A minibinder against a Psychrobacillus acetyltransferase

The landmark of this site was a tryptophan, set in a glycine-rich loop beside a helix with a hydrophobic face. It belonged to our target, a RimJ/RimL family protein N-acetyltransferase from Psychrobacillus, and facing it was a 78-residue minibinder. Nothing here was measured in the lab: the structures and all effects on binding were computational predictions.

The target sequence: MEFTSQRLIFRLYEQGDMDFLYSMLSDSQMMKYIGNGNTRNREESHAFLERIQSHYKKNGEYGLKLLIRKKDGVPVGHAGIIPQQIDGEDELEIGYWIAKEFWGNGYAIEAASALLNRGIEQLGLTRLISLIQPENTRSILIANKNGMHLEKEVILKGKEVSVYTYQKK

The starting binder: MTKEEKFEIMYPLLLENFDEYVDFLQGEGASDEEKRKFFVKRARKSGKFTEEQIDDLADVFVNNYDEFAKFFLKKVLN

Co-folded model of the target and the binder:
């Protein structure tokens, strides 16, 4: 299921998008605050694509989507509502990553805001989270801008991670 | 003018450009040239500074990039 923000189209990842996905997952700067910070080779990136597509099979609204810029059709990053398990509970995380050459255009916050609105206002979700390493100033600012609040700290894969939450009242 | 006073001058400029600035902070990978270009473009567009002032503030921004980001976060959260 395809949806849009002002400048971006959220499109499903396909096998033909592997070069773009690999370019993101092999960039150490892009991966710095994601999981353990490790980049992925091509084989690992292929496995990552399969995991993305498995989320689509569960629910077409879930999983990372390719961000396509409307004006020229160029992929600029990926973002989505991602199933996670935190402290044994099922959660839905907003994740967004913009390719380096497109930094500074406001695409990350545009994507994050569109996903929050999609989840809460259109899909009827009452809770969405962001998992933010405390040193990730950018992601804290985005969470704050979107009205998310620090709920708790957890340990994920040996790393301290802040759980920011939007809870519809 | 102290560094802290220059940070206070820079704050409203970056707040006015919040979405772009936050998006630009994504990684450690920005070069000094990219940082300077980012700042100069927005300072010039604001119309609030002479070119000499822009050059000075851009030097401060580039040379104190991480420290300013922490300052910015602290002010936004207050």
């Amino acid at each position: 299921m395809e949806f849009t923000s002002q400048r971006l189209i959220f499109r499903l990842y396909e096998q033909g998008d592997m070069d773009f996905l690999y370019s993101m997952l092999s960039d150490s700067q892009m991966m710095k605050y994601i999981g353990n910070g490790n980049t992925r080779n091509r084989e690992e990136s292929h496995a990552f694509l399969e995991r993305i597509q498995s989320h689509y099979k569960k629910n077409g609204e879930y999983g990372l989507k390719l961000l396509i810029r409307k004006k020229d059709g160029v992929p600029v990053g990926h973002a989505g509502i991602i199933p996670q398990q935190i402290d044994g509970e099922d959660e839905l995380e907003i994740g967004y990553w913009i390719a380096k050459e497109f930094w500074g255009n406001g695409y990350a916050i545009e994507a994050a805001s569109a996903l929050l609105n999609r989840g809460i206002e259109q899909l009827g979700l009452t809770r969405l989270i962001s998992l933010i390493q405390p040193e990730n100033t950018r992601s804290i600012l985005i969470a704050n801008k979107n009205g998310m609040h620090l709920e708790k700290e957890v340990i994920l894969k040996g790393k301290e991670v802040s759980v920011y939450t939007y809870q519809k009242k | 003018m102290t560094k802290e006073e220059k940070f206070e001058i820079m704050y409203p400029l970056l707040l006015e450009n919040f979405d772009e600035y936050v998006d630009f902070l994504q990684g450690e990978g920005a070069s000094d040239e990219e940082k300077r270009k980012f700042f100069v473009k927005r300072a010039r567009k604001s119309g609030k500074f002479t070119e000499e002032q822009i050059d000075d503030l851009a030097d401060v921004f580039v040379n104190n990039y991480d420290e300013f980001a922490k300052f910015f976060l602290k002010k936004v959260l207050n």

That tryptophan was the target's Trp103. The binder's first helix lay against its loop and reached across to the target helix bearing Arg138, Leu141 and Lys145, which the binder's third helix also met. Each variant was built on the best design so far, the current lead, and compared with it. At first that was the starting binder.

1. L73Q ranked about the same. In the binder's third helix, Leu73 had rested against the target's Thr137, Ile140 and Leu141. Glutamine kept those neighbours and added a hydrogen bond to Thr137. The position apparently tolerated a polar side chain, but the new bond brought no evident benefit, and leucine stayed.

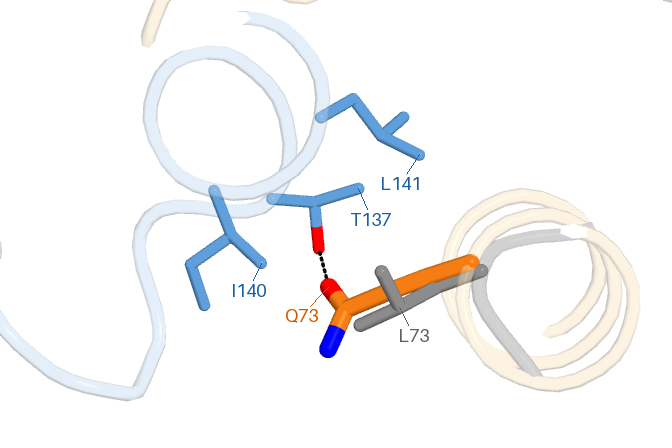
L73Q, with the old side chain in gray, the new one in orange and the target's Thr137, Ile140 and Leu141 in blue. Throughout, dashed lines are the polar contacts of just the one model drawn; the text counts only contacts that most of the models share.

2. F18W/L77F brought a large predicted loss. Phe18, in the binder's first helix, had sat among the target's Ile109, Leu141 and Lys145, while Leu77 in the third met Asn144. The variant could not be placed reliably. Either larger side chain might have crowded the interface.

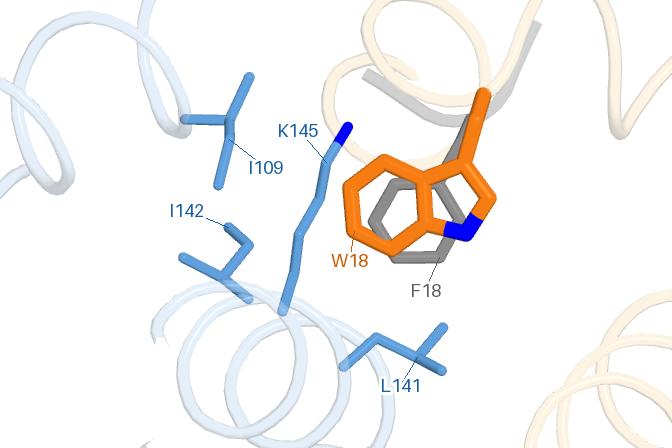
F18W with the target's Ile109, Leu141, Ile142 and Lys145.

3. With V22I, computed binding went down. The binder's Val22, also in the first helix, had nestled against the target's Arg138, Leu141 and Ile142. The new arrangement was uncertain, but isoleucine is only a carbon larger, so I inferred that there was little room to spare.

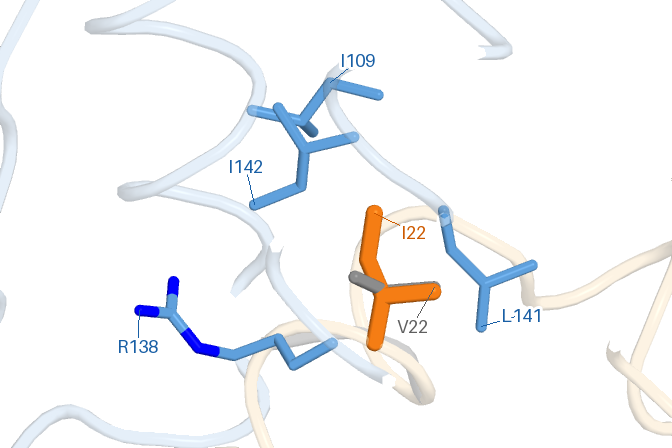
V22I with the target's Ile109, Arg138, Leu141 and Ile142.

4. G27L/F72Y ranked lower. Gly27, in the loop after the binder's first helix, had only grazed the target's Trp103, and Phe72 in the third helix had leaned on Leu141. One change added bulk and the other a hydroxyl, but without a dependable model of the complex I could not say which mattered.

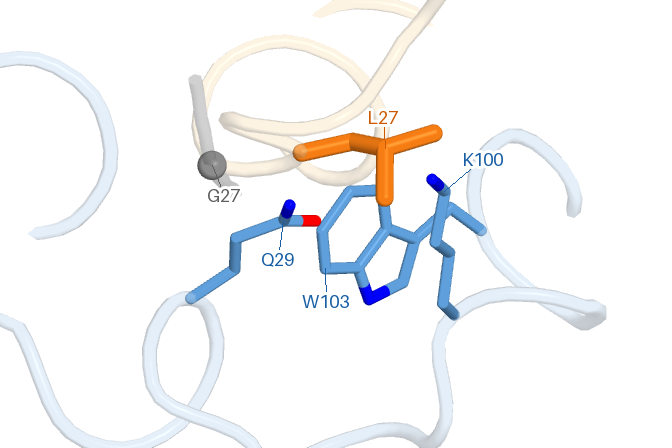
G27L, with the variant laid onto the earlier design's pose, near the target's Gln29, Lys100 and Trp103.

5. G29H left computed binding essentially level. This binder loop glycine had brushed the target's Gln29 and Lys100, and histidine merely brushed Gln29. The ring seemed to find little to hold at this edge of the site, and it was not kept.

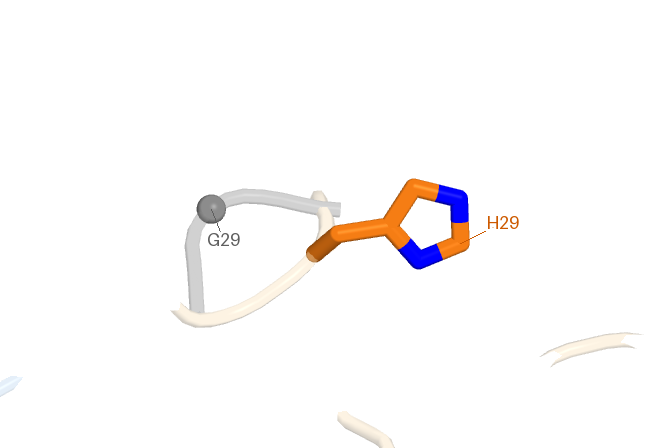
G29H, with the old binder laid onto the new pose and no target residue close enough to be drawn.

6. For D23Q/L77S, the predicted loss was large. From the binder's first helix, Asp23 had tucked against the target's Trp103 loop, hydrogen bonding to the backbone of Gly104, Asn105, Gly106 and Ala108. Glutamine was longer and uncharged, while serine shortened the binder's reach toward the target's Asn144. No trustworthy pose emerged to separate their effects.

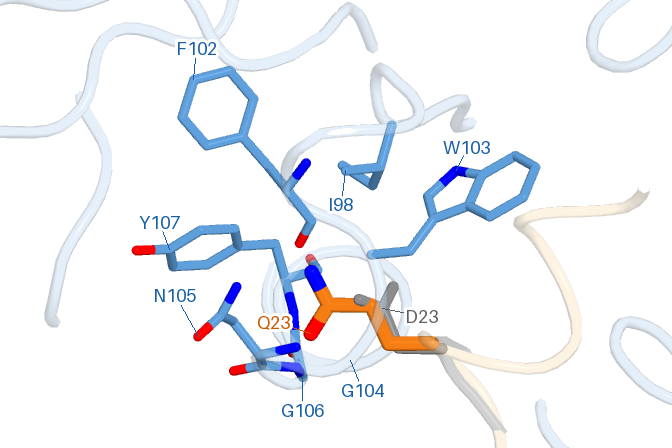
D23Q, with the variant laid onto the earlier design's pose, among the target's Ile98 and Phe102 through Tyr107.

7. E28Y/A69S made no appreciable difference to the ranking. Glu28, in the binder's loop, had formed a salt bridge with the target's Lys32, and tyrosine simply lay against that lysine. The binder's position 69, in the third helix, still skimmed Thr137, and its Gln26 gained a hydrogen bond to Arg138. The salt bridge looked replaceable, though neither change was adopted.

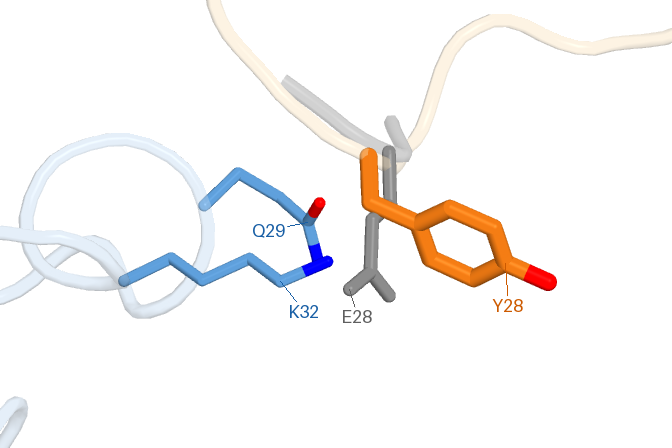
E28Y with the target's Gln29 and Lys32.

8. D23N sent computed binding sharply down. Asparagine nearly matched the binder's aspartate in shape, yet the complex could no longer be modelled with confidence. A charged carboxylate is a good acceptor for a cluster of backbone NH groups, and the target's loop probably needed just that. A neutral amide lacks the charge and swaps an acceptor for a donor.

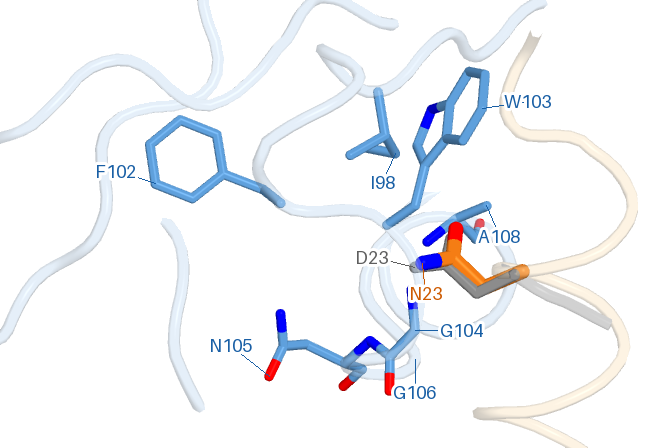
D23N, with the variant laid onto the earlier design's pose, among the target's Ile98, Phe102 through Gly106, and Ala108.

9. E20H/V22W ranked far lower. The binder's Glu20, in the first helix, had lain along the target's Gly104 and Asn105. The new contacts were unresolved. Tryptophan plausibly overfilled the space by the target's Leu141, where even isoleucine had fared poorly, but histidine may have contributed too.

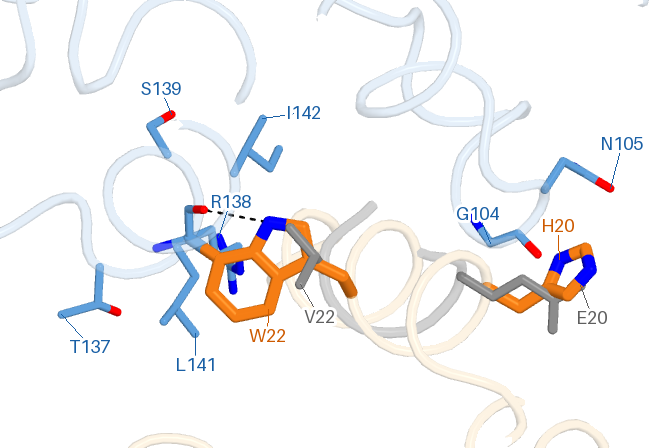
V22W and E20H with the target's Gly104, Asn105, Thr137, Arg138, Ser139, Leu141 and Ile142.

10. A large predicted loss followed F18L/E28Q. The binder gave up both its aromatic ring beside the target's Ile109 and Leu141 and its charge beside Lys32, and its placement became doubtful. Since that charge had already been removed without evident cost, I suspected the ring, though this pair could not prove it.

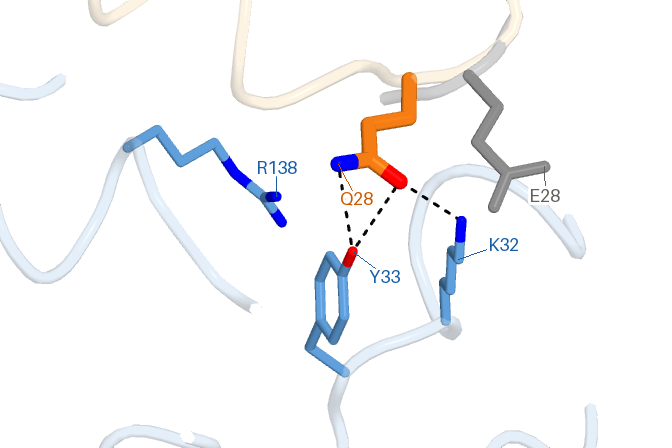
E28Q with the target's Lys32, Tyr33 and Arg138.

11. F24Y ranked higher. Phe24, late in the binder's first helix, had covered the target's Gly104, and tyrosine reached Trp103 as well. The binder's Gln26 gained contact with the target's Met30 and a hydrogen bond to Arg138, while Val22 lost touch with Arg138. The hydroxyl showed no hydrogen bond to the target, so a better seating on the loop was my tentative reading. This became the current lead.

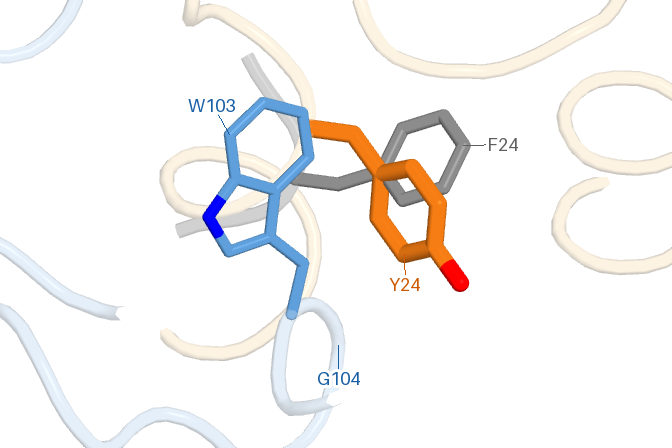
F24Y with the target's Trp103 and Gly104.

12. With Q26P/G27N, computed binding hardly moved. In the binder's loop, proline stayed against the target's Trp103 and Arg138, giving up Met30 and the hydrogen bond to Arg138 but making a backbone hydrogen bond to Gln29. The binder's Asn27 reached Trp103 while Tyr24 let go of it. These trades may have cancelled out, and the current lead stood.

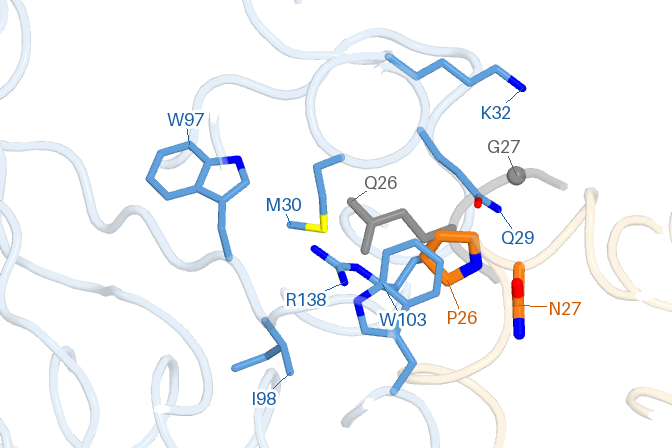
Q26P and G27N with the target's Gln29, Met30, Lys32, Trp97, Ile98, Trp103 and Arg138.

13. D23V/Q26W produced a steep predicted loss. Valine could not supply the binder's side-chain hydrogen bonds to the target's loop, and tryptophan replaced a glutamine that had bonded to Arg138. There was no reliable pose, but after D23N, losing the carboxylate seemed explanation enough.

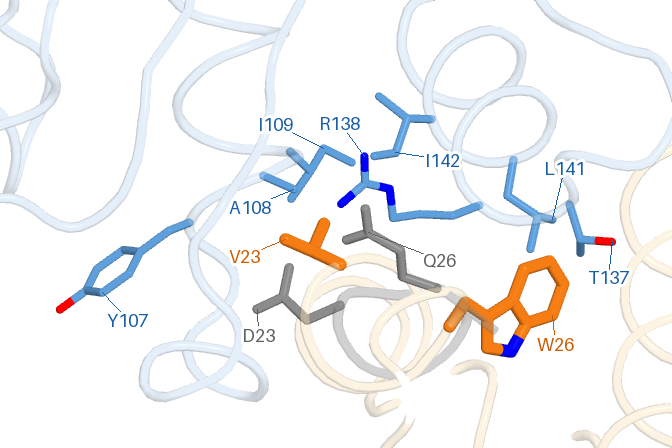
D23V and Q26W, with the variant laid onto the earlier design's pose, near the target's Tyr107, Ala108, Ile109, Thr137, Arg138, Leu141 and Ile142.

14. Computed binding went far down with Y24H/F72I. Histidine lost the target's Trp103 and scarcely reached Gly104, while isoleucine made only glancing contact with Leu141. The binder's Gln26 also lost Met30 and its bond to Arg138. Both smaller side chains apparently left the surface less well covered, and I could not divide the cost between them.

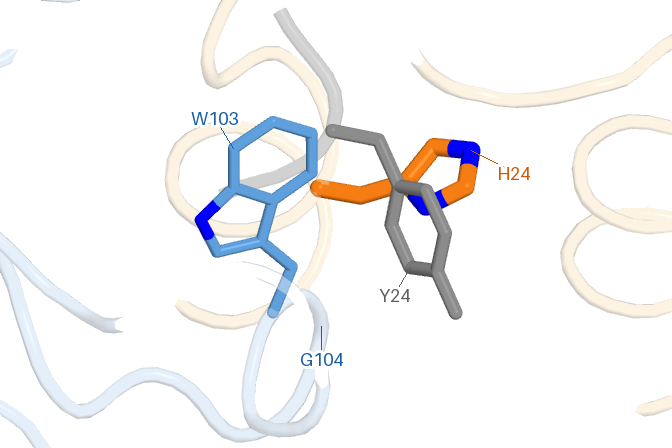
Y24H with the target's Trp103 and Gly104.

15. Q26P/L73A gave a predicted gain. Proline only skimmed the target's Arg138, and alanine kept Leu141 while releasing Thr137 and Ile140. However, the binder's Leu77 now met Ile140 and Leu141, and Val22 regained Arg138. Perhaps alanine let the third helix settle closer, or proline stiffened the loop. Both changes entered the current lead.

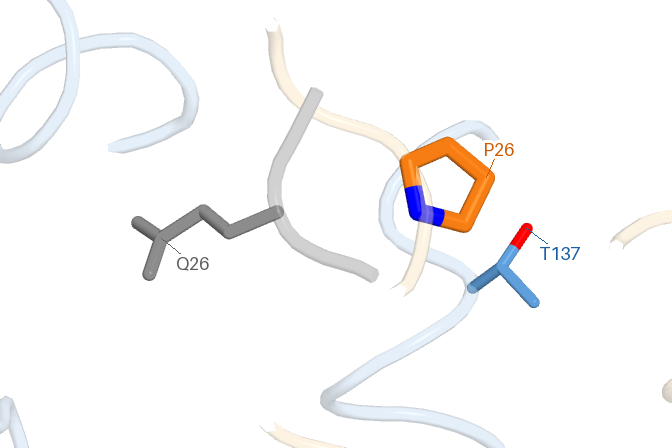
Q26P, with the old binder laid onto the new pose, near the target's Thr137.

16. With M10L/G27N, computed binding went up. Position 10, in the binder's first helix, had no lasting target contact either way, whereas Asn27 met the target's Trp103, which glycine had been missing. The binder's Asp23 gained a salt bridge to Arg138, although Leu25 lost that arginine and Gly29 lost a backbone hydrogen bond to the target's Gln29. The new contacts may have helped, but an indirect effect of leucine remained possible. Both changes were carried forward.

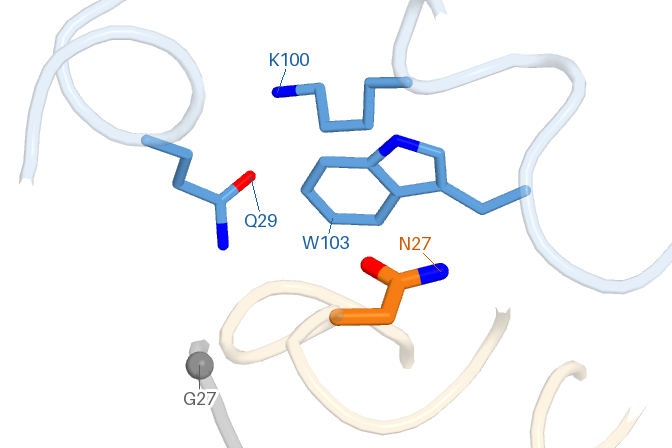
G27N, with the old binder laid onto the new pose, near the target's Gln29, Lys100 and Trp103.

17. F18I ranked far below the current lead. Isoleucine lost the target's Leu141 and hardly reached Ile109 or Lys145. Further along, the binder's Asp23 lost contact with Gly106, and Pro26 with Trp103. Hydrophobicity alone seemed insufficient: phenylalanine's size and flat shape probably seated the whole helix, consistent with the variants containing leucine or tryptophan here.

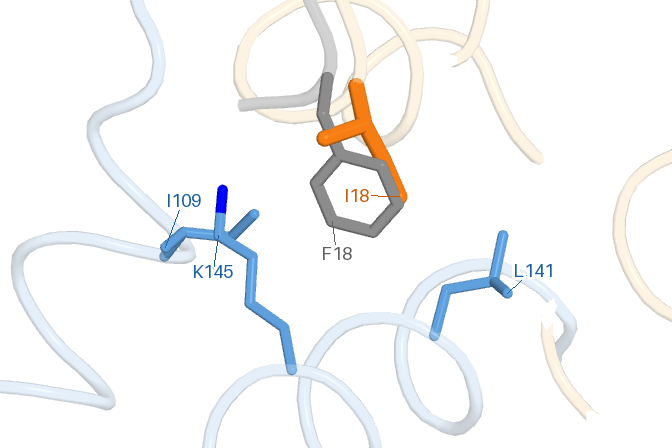
F18I with the target's Ile109, Leu141 and Lys145.

18. E20Y/L77R came with a large predicted loss. Tyrosine kept the target's Gly104 and Asn105, but arginine held only Leu141, dropping Ile140 and Asn144. The binder also lost Asp23's salt bridge, Ala73's contact with Leu141, and a hydrogen bond from Arg42 to the Gly104 backbone. Both changes made it more positive, which may have suited a site carrying Arg138 and Lys145 poorly.

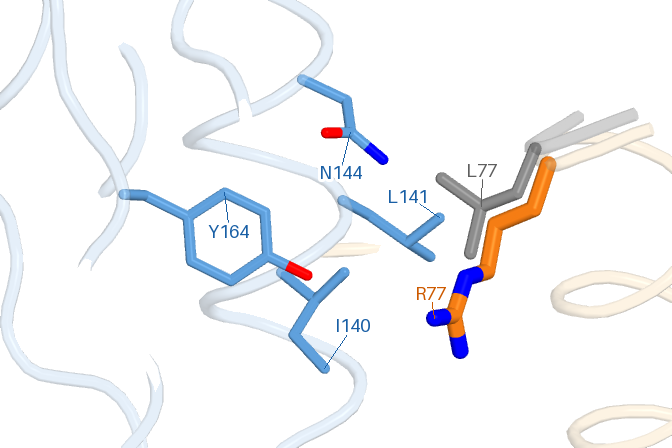
L77R with the target's Ile140, Leu141, Asn144 and Tyr164.

The best design overall was variant 16, carrying M10L/F24Y/Q26P/G27N/L73A. It ranked far higher than the start, and its interface was predicted with confidence.

Its sequence: MTKEEKFEILYPLLLENFDEYVDYLPNEGASDEEKRKFFVKRARKSGKFTEEQIDDLADVFVNNYDEFAKFFAKKVLN

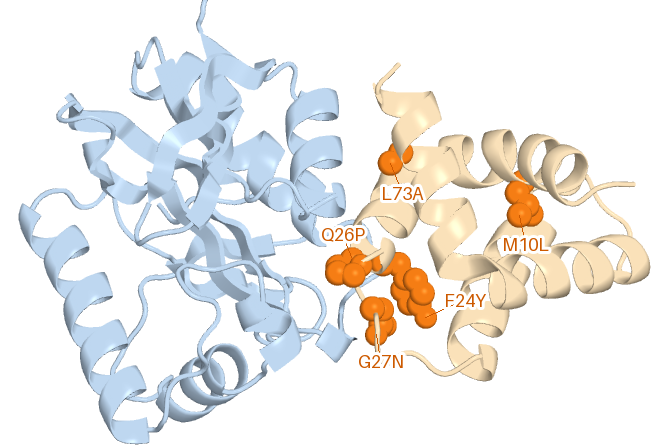
The whole final complex, with the target pale blue, the binder pale orange and side chains that differ from the start as orange spheres.

So what did this target want? Above all, the predictions favored aspartate at binder position 23, facing the backbone of the target's Trp103 loop and pairing with Arg138. Around the target's Leu141 they favored a close hydrophobic fit, with phenylalanine at binder position 18 and a compact valine at 22. Tyrosine at 24, over the target's Gly104, was the one gain traced to a single change. Proline at 26, asparagine at 27, alanine at 73 and leucine at 10 were supported only in combination.

The case for keeping the binder's Glu20, Phe72 and Leu77 likewise rested on paired changes, and Asp19's salt bridge to the target's Lys145 went untested. Binder positions 28, 29 and 69 looked forgiving. What the predictions favored avoiding was a neutral residue at 23, extra bulk at 22, and the replacement of the phenyl ring at 18.